Engineer: The target is bacterial 3-dehydroquinate dehydratase.

Target sequence: MAKPVIIRGLRLGEGMPKICIPLVEHTREGTLKEAQKLPGFSPDLAEWRADFFEDVLKPGCTVKILEDLRQILGDLPILFTYRTKKEGGAFEPPAQEYADLLLEAAGSHLADLFDVELSTSPDILKDLVSGIHSCGAKIILSSHNFKETPSFPDMVSKLHQMQALEADLAKIAVMPHCASDVLSLLSAVETVDREGQTPVIGMAMGGTGLISRLAGEVFGSAITFGAAEKASAPGQIDAAELRRILELLHNAL

Starting minibinder sequence: MSDKEILLALVALIMAMSGRRRLIRRMLKKNGFTKEEFRDFMKKNFPDFMDNFEEFAASDDDDQ

Predicted complex (target, then binder):
């Protein structure tokens, strides 16, 4: 069993999966409006999907929002995420601009946890990981495949690569095309989690993969993602129903 | 999906991945599911894994 990662008293990788609610708004005003609703859903942490923000690449703009988010959310842990186009987002910035953005946000000391894409250029990735750690923040190294599910050995190898690059948590997300793909994903997560090095986060996307968002206590996934309001798409689940089901499964073990 | 269906889906996943027979038996008993209910659920929802179920069922006196 991996040692938990501790952020503001939240213990990631211990007990039930922690519920993260993403903020995915295009404007500063929209982002803050949705953040004000978050305490009513009792999340364990918030994710700011900063890639949706229209001015994200303007210097200083993300720090101003992070100041407001910290004030609204109080001591709730904040995960800062810029999802690039190669990993399923809308826009592909130059790699150095991606790194500079994350370093600016980390240097503000307002966010606690940073999603860093494993696919980032190796030279930039190494400096980025070191820079974020120097700011006292924690790192999720992540890899997303929106087309298919890689083989079991490839998924395990990728999680091990993230750990070797000093990730605090290692994350994979894959697109299943059948139940066997979902089982393969869960098997890779369980295998690496059992080794006890770092907490793991794994999910199979889409409606076929929904069970992977629910079963993390058994298979060793540390964070699961829920919507603040009623889920409207396959594979999406609202945070209240997610919490109820996580408790149901916990009590059934 | 009902709470019972969610619980049976979790049990089916544990069976398909690991074959943890003692855990599966305990969960079925604790949550009030019969072997026939689980068999019917597996056949409907996880037909490709019926060999795993048959292996589990064949060893149902192995719960020490």
């Amino acid at each position: 069993m991996a040692k938990p990662v501790i952020i503001r008293g939240l213990r990631l990788g211990e007990g039930m999966p922690k519920i993260c609610i993403p903020l995915v708004e295009h404007t500063r005003e929209g982002t803050l409006k949705e953040a004000q609703k978050l305490p009513g859903f009792s999340p364990d942490l918030a994710e700011w999907r900063a890639d949706f923000f229209e001015d994200v690449l303007k210097p200083g703009c993300t720090v101003k929002i992070l100041e407001d988010l910290r004030q609204i959310l109080g001591d709730l842990p904040i995960l800062f995420t810029y999802r690039t186009k190669k990993e399923g987002g809308a826009f592909e910035p130059p790699a150095q601009e991606y790194a500079d953005l994350l370093l600016e946000a980390a240097g503000s000391h307002l966010a606690d946890l940073f999603d860093v894409e494993l696919s980032t250029s190796p030279d930039i990735l190494k400096d980025l990981v070191s820079g974020i750690h120097s700011c006292g923040a924690k790192i999720i190294l992540s890899s997303h495949n929106f087309k298919e599910t890689p083989s079991f050995p490839d998924m395990v190898s990728k999680l091990h690569q993230m750990q070797a690059l000093e990730a605090d948590l290692a994350k994979i997300a894959v697109m299943p095309h059948c139940a066997s793909d979902v089982l393969s994903l869960l098997s890779a997560v369980e295998t690496v989690d059992r080794e006890g090095q770092t907490p793991v986060i794994g999910m199979a996307m889409g409606g076929t993969g929904l069970i992977s968002r629910l079963a993390g206590e058994v298979f060793g996934s540390a964070i699961t993602f829920g919507a603040a309001e009623k889920a409207s798409a396959p594979g999406q689940i609202d945070a209240a129903e997610l919490r109820r089901i996580l408790e149901l499964l916990h009590n059934a073990l | 999906m009902s709470d019972k269906e969610i619980l049976l889906a979790l049990v089916a996943l544990i069976m398909a991945m690991s074959g943890r027979r003692r855990l599966i038996r305990r969960m079925l008993k604790k949550n009030g599911f019969t072997k026939e209910e689980f068999r019917d659920f597996m056949k409907k929802n996880f037909p490709d894994f019926m060999d795993n179920f048959e292996e589990f069922a064949a060893s149902d006196d192995d719960d020490q």

Analyst: Nothing here is measured in an assay; all structures and effects on binding are a model's predictions.

Engineer: The first candidate is p.Asp3Lys. In the binder's first helix, Asp3 forms a salt bridge with target Arg244 and rests against Leu248. How does lysine do?

Analyst: It ranks far worse than the start, which remains the current lead. No reliable bound arrangement emerges. Reversing the charge probably replaces attraction to Arg244 with repulsion.

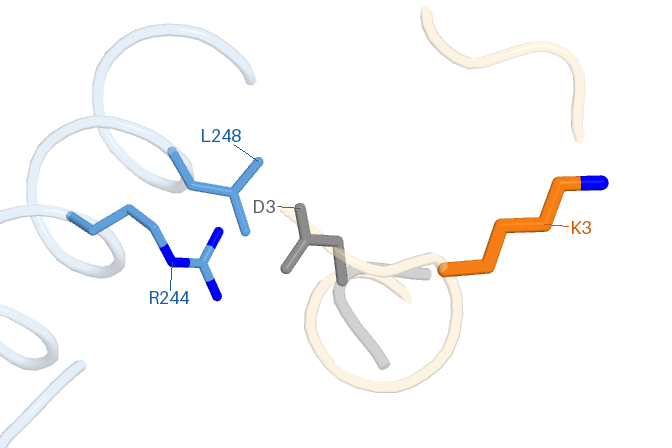
The p.Asp3Lys variant is overlaid on the earlier pose near target Arg244 and Leu248, with the old side chain gray, the new one orange and target residues blue. Each close-up shows one of several predicted models, with close polar atoms joined by dashes; the text counts only contacts that most of the models share.

Engineer: What about p.Ile14Leu + p.Met17Ala + p.Lys44Glu? In the first helix, Ile14 touches target Val218, while Met17 meets Leu183, Leu186, Ser187 and Phe219. Lys44, in the third helix, has no consistent target contact.

Analyst: The ranking is about level, so none is kept. Binder Leu14 touches Val218 and Phe219, Ala17 meets Phe219 and makes a backbone hydrogen bond to Ser187, and Leu10 gains target Ala215. The changes could each be neutral, or they could cancel.

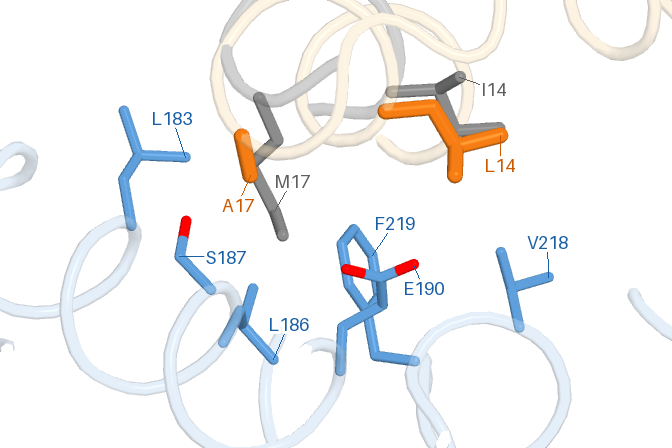
Changes p.Ile14Leu + p.Met17Ala appear with target Leu183, Leu186, Ser187, Val218 and Phe219.

Engineer: How does p.Asp3Thr fare, replacing the aspartate beside target Arg244 and Leu248?

Analyst: It ranks worse and is dropped. Its placement on the target is uncertain. Threonine is polar but uncharged, so it probably cannot make up for the salt bridge.

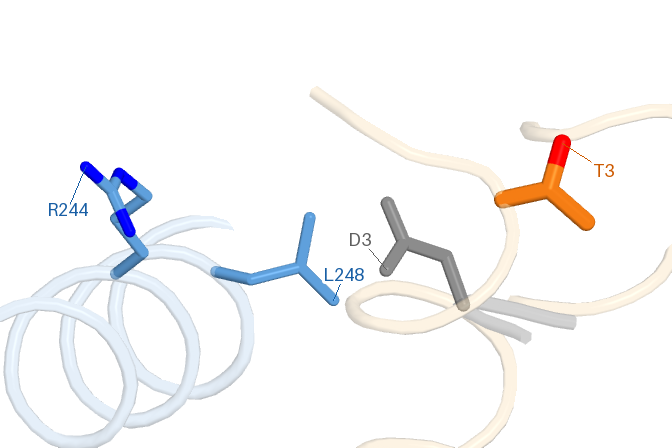
The p.Asp3Thr change is shown beside target Arg244 and Leu248.

Engineer: In the binder's second helix, Met27 lies against target Leu253. What happens with p.Met27Glu?

Analyst: This candidate ranks far worse, so methionine stays. There is no dependable complex to inspect, but a carboxylate is costly to remove from water and likely makes a poor neighbor for leucine.

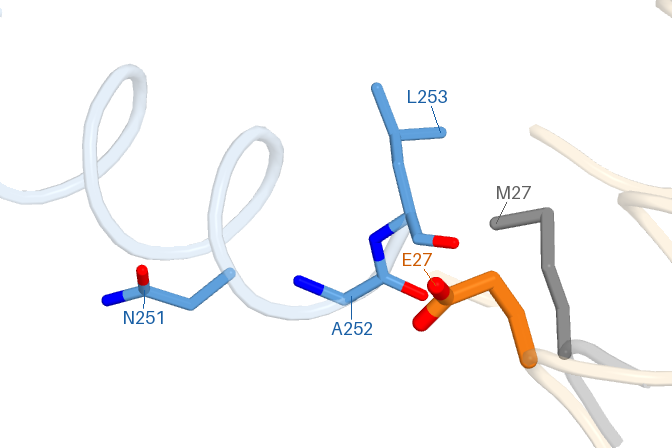
The p.Met27Glu variant is superimposed on the earlier pose near target Asn251, Ala252 and Leu253.

Engineer: And p.Asp3Leu, at the position that pairs with target Arg244 and touches Leu248?

Analyst: It ranks far worse, with no settled binding mode, and Asp3 stays. Leucine could in principle suit Leu248, but positive, polar and hydrophobic replacements all lose ground, suggesting that the negative charge is what matters.

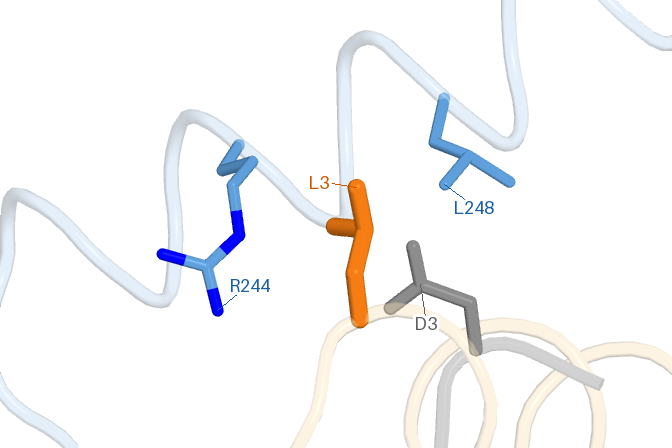
Target Arg244 and Leu248 are drawn around p.Asp3Leu.

Engineer: Next is p.Ile6Val + p.Leu7Ala, in the first helix. Ile6 contacts target Ile245, and Leu7 contacts Leu248.

Analyst: The pair ranks far worse and is discarded. The binder cannot be placed with confidence. Shortening both side chains probably removes hydrophobic contact with that target helix, though this candidate cannot apportion the blame.

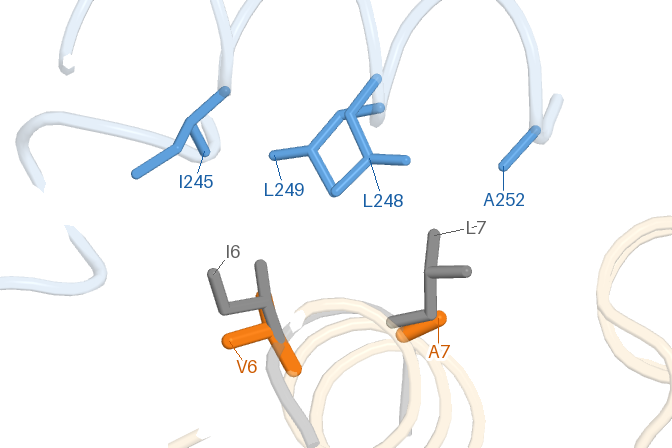
The p.Ile6Val + p.Leu7Ala variant is overlaid on the earlier pose beside target Ile245, Leu248, Leu249 and Ala252.

Engineer: What of p.Leu13Gln + p.Ala16Phe? Further along that binder helix, Leu13 sits against target Leu183, Leu186 and Ile211, and Ala16 touches Leu183.

Analyst: That ranks worse, leaving the start as the current lead. The bound geometry is unresolved. Glutamine may put a polar group into a hydrophobic patch, phenylalanine may crowd Leu183, or both.

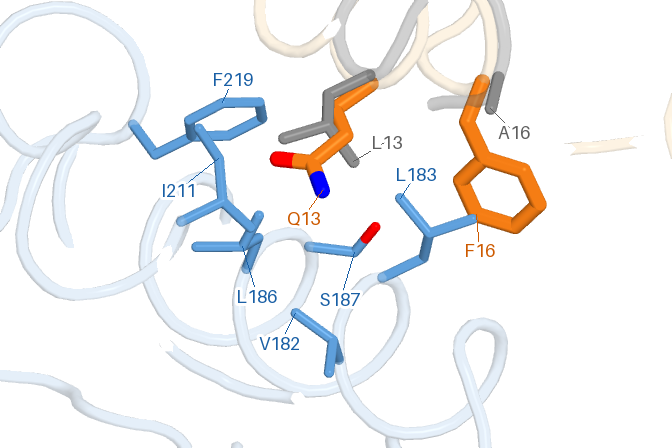
Changes p.Leu13Gln + p.Ala16Phe are shown with target Leu183, Leu186, Ile211 and Phe219.

Engineer: How does p.Met17Ala do alone? The methionine spans target Leu183, Leu186, Ser187 and Phe219.

Analyst: It ranks far better and becomes the current lead. Ala17 touches Leu183 and Phe219 and makes a backbone hydrogen bond to Ser187. Binder Ile6 gains target Leu248 and Ile14 gains Phe219, while Leu13 loses Leu183. A small side chain plausibly lets the helix seat more closely. The earlier level result now suggests that p.Ile14Leu, p.Lys44Glu or both offset this benefit.

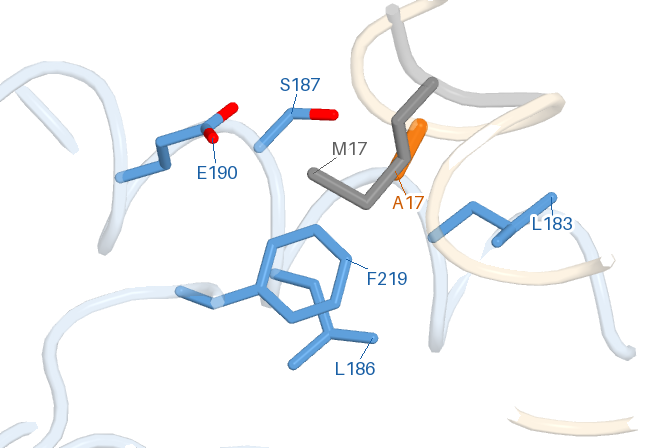
The p.Met17Ala change appears among target Leu183, Leu186, Ser187, Glu190 and Phe219.

Engineer: Asn31, in the binder's second helix, touches target Ala252 and hydrogen-bonds to its backbone. What does p.Asn31Asp do?

Analyst: Against the current lead it ranks far worse, so asparagine stays. Asp31 only grazes Ala252, and binder Lys30 loses contact with target Leu253. Aspartate has a similar shape but lacks the amide hydrogen donor, which a backbone carbonyl here probably needs.

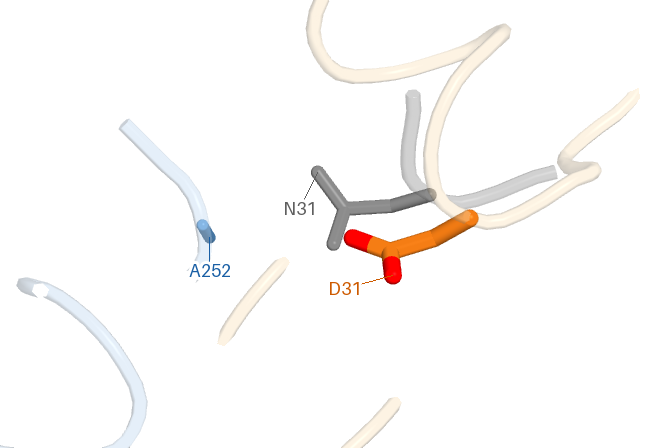
The p.Asn31Asp change is drawn next to target Ala252.

Engineer: Consider p.Leu13Val + p.Phe49Tyr. In the current lead, Leu13 touches target Leu186, Ile211 and Phe219, while Phe49, in a binder loop, meets Ala179 and Leu183.

Analyst: Together they rank better, and both carry forward. Val13 keeps those neighbors and adds Leu183. Tyr49 retains only Leu183, and binder Ile6 loses target Leu248. Compact, nonpolar valine may fit this patch more neatly, but its effect is not separated from tyrosine's.

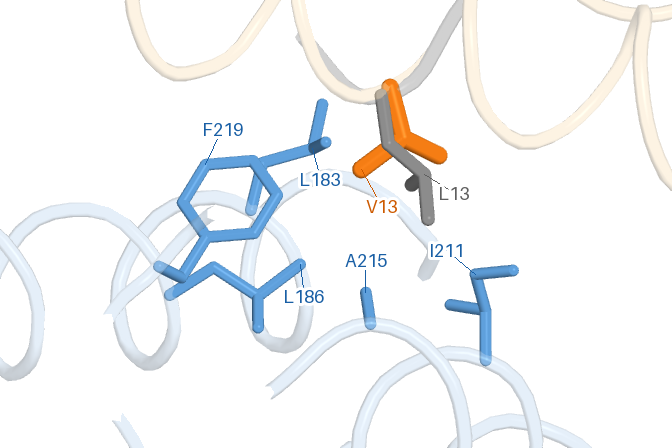
The p.Leu13Val change is shown among target Leu183, Leu186, Ile211, Ala215 and Phe219.

Engineer: What about p.Arg20Gln + p.Asn31Phe? Arg20, in a binder loop, forms a salt bridge with target Glu190, and Asn31 bonds to the backbone of Ala252.

Analyst: This combination ranks far worse, and neither change is kept. No trustworthy complex is predicted. Glutamine lacks the charge and phenylalanine the hydrogen-bonding group, so either loss could be responsible. The aspartate result already suggests that position 31 is sensitive.

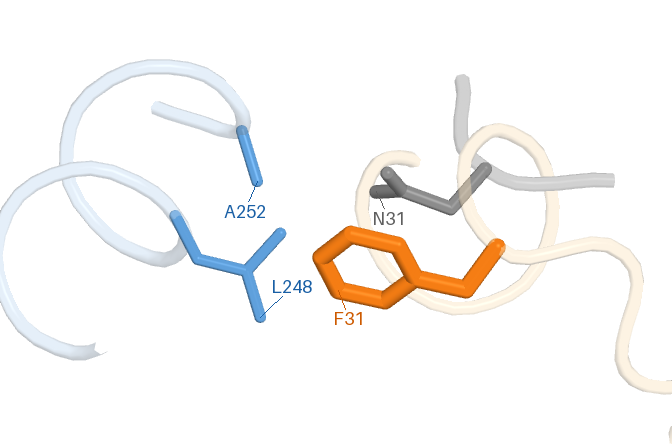
The p.Asn31Phe change appears beside target Leu248 and Ala252.

Engineer: Back in the first helix, Leu7 now touches target Leu248 and Leu249. How does p.Leu7Ile compare?

Analyst: Isoleucine ranks better and joins the current lead. Ile7 contacts Leu248 and Ala252, while binder Ile6 picks up Leu248 and Leu249. Size and hydrophobicity hardly differ, so branching nearer the backbone likely helps the two helices mesh.

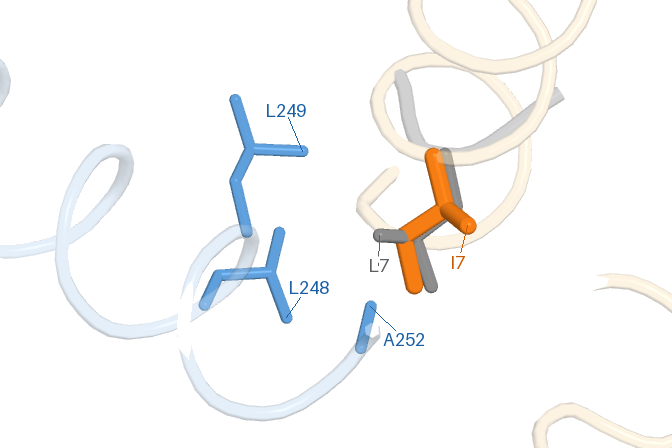
Target Leu248, Leu249 and Ala252 are shown around p.Leu7Ile.

Engineer: And p.Met27Val, where the second-helix methionine leans on target Leu253?

Analyst: The ranking is essentially unchanged, and the current lead stands. Val27 still reaches Leu253. Taken with the glutamate result, this suggests that nonpolar character matters more here than length.

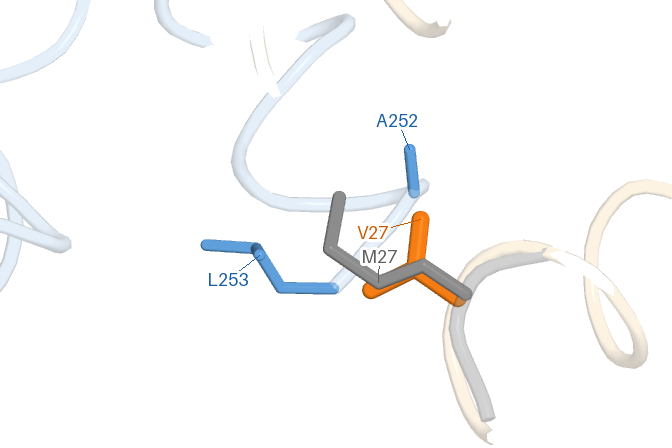
The p.Met27Val change is drawn with target Ala252 and Leu253.

Engineer: Next is p.Ala16Leu + p.Met27Ile + p.Phe38Leu. Ala16 touches target Leu183 and Met27 touches Leu253, while Phe38, in the third helix, makes no lasting target contact.

Analyst: The trio ranks better and becomes the current lead. Leu16 and Ile27 keep the same partners. Binder Ser18 gains target Phe219, and Tyr49 hydrogen-bonds to the backbone of target Ser180. Leucine may cover Leu183 more fully than alanine, but no single change can take the credit.

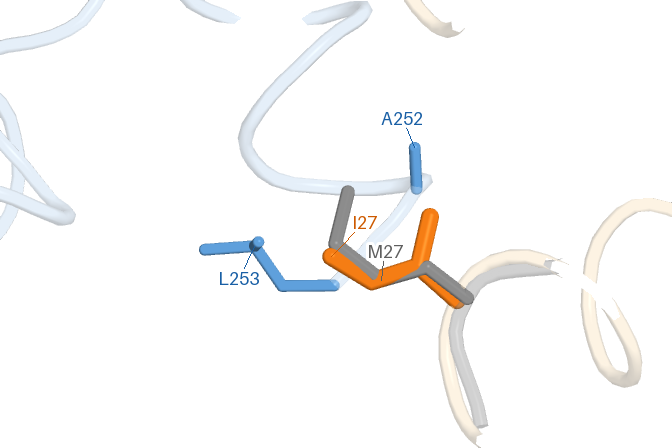
The p.Met27Ile change is shown near target Ala252 and Leu253.

Engineer: With binder Leu16 resting on target Leu183, what does p.Leu16Lys do?

Analyst: It ranks worse, so leucine stays. Lys16 still touches Leu183, but binder Val13 loses Leu183 and Leu186, and Ser18 loses Phe219. A charge beside this hydrophobic patch may unsettle the neighboring contacts.

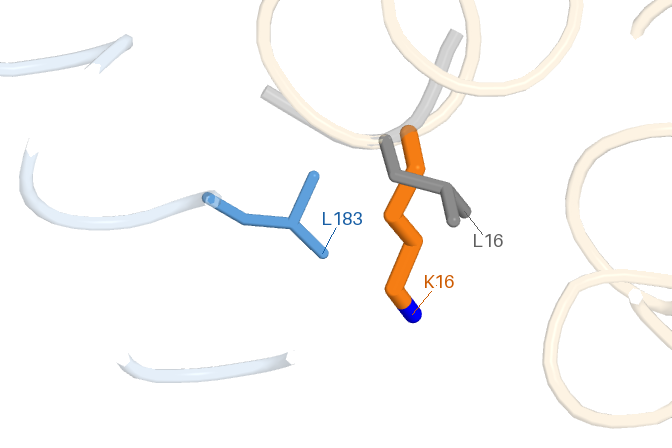
The p.Leu16Lys change appears beside target Leu183.

Engineer: Binder Ile6 now lies against target Ile245, Leu248 and Leu249. How does p.Ile6Ala fare?

Analyst: It ranks about the same and is not adopted. Ala6 only brushes those residues, while binder Ala9 gains target Ile211. The contacts do not readily explain this tolerance. It hints that p.Leu7Ala is the more damaging half of p.Ile6Val + p.Leu7Ala, although the surrounding sequence differs.

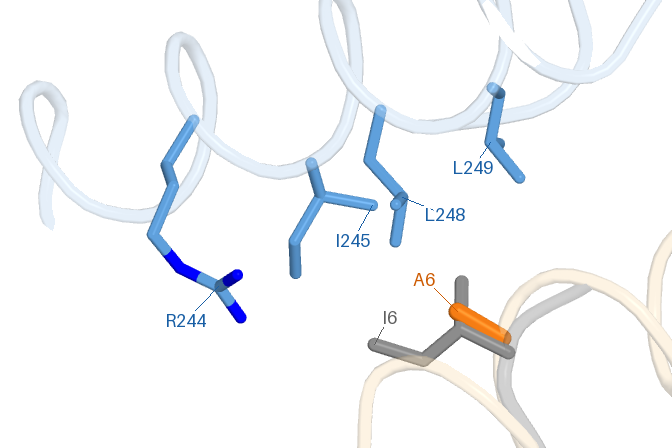
The p.Ile6Ala change is drawn with target Arg244, Ile245, Leu248 and Leu249.

Engineer: Which design is best overall?

Analyst: The current lead, carrying p.Leu7Ile + p.Leu13Val + p.Ala16Leu + p.Met17Ala + p.Met27Ile + p.Phe38Leu + p.Phe49Tyr. It ranks far better than the start, and its interface is predicted with confidence.

Final sequence: MSDKEIILALVAVIMLASGRRRLIRRILKKNGFTKEELRDFMKKNFPDYMDNFEEFAASDDDDQ

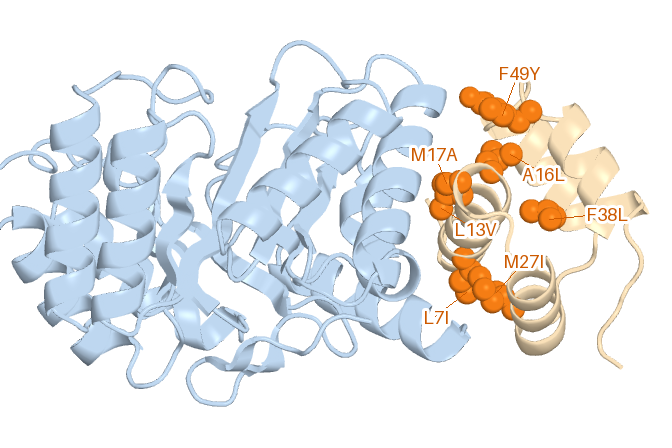
The whole final complex shows the target in pale blue and the binder in pale orange, with side chains that differ from the start as orange spheres.

Engineer: So what does this target want from a binder?

Analyst: The predictions favor a closely fitted hydrophobic helix face against target Leu183, Leu186, Ile211, Val218, Phe219, Leu248 and Leu249. The clearest preferences are a small alanine at binder position 17 and isoleucine at 7. Val13, Leu16 and the loop's Tyr49 are favored within combinations, and Leu10 and Ile14 fill out the face. Position 6 tolerates a smaller side chain, and position 27 accepts several nonpolar ones against target Leu253.

Around that face, the predictions favor keeping specific polar partners, above all binder Asp3 for target Arg244 and Asn31 for the backbone of Ala252. Binder Arg20 also pairs with target Glu190, though it sits near the like-charged Arg194 and is never changed alone. They argue against removing the negative charge at 3, losing the amide at 31, putting lysine at 16 or glutamate at 27, and shortening 6 and 7 together.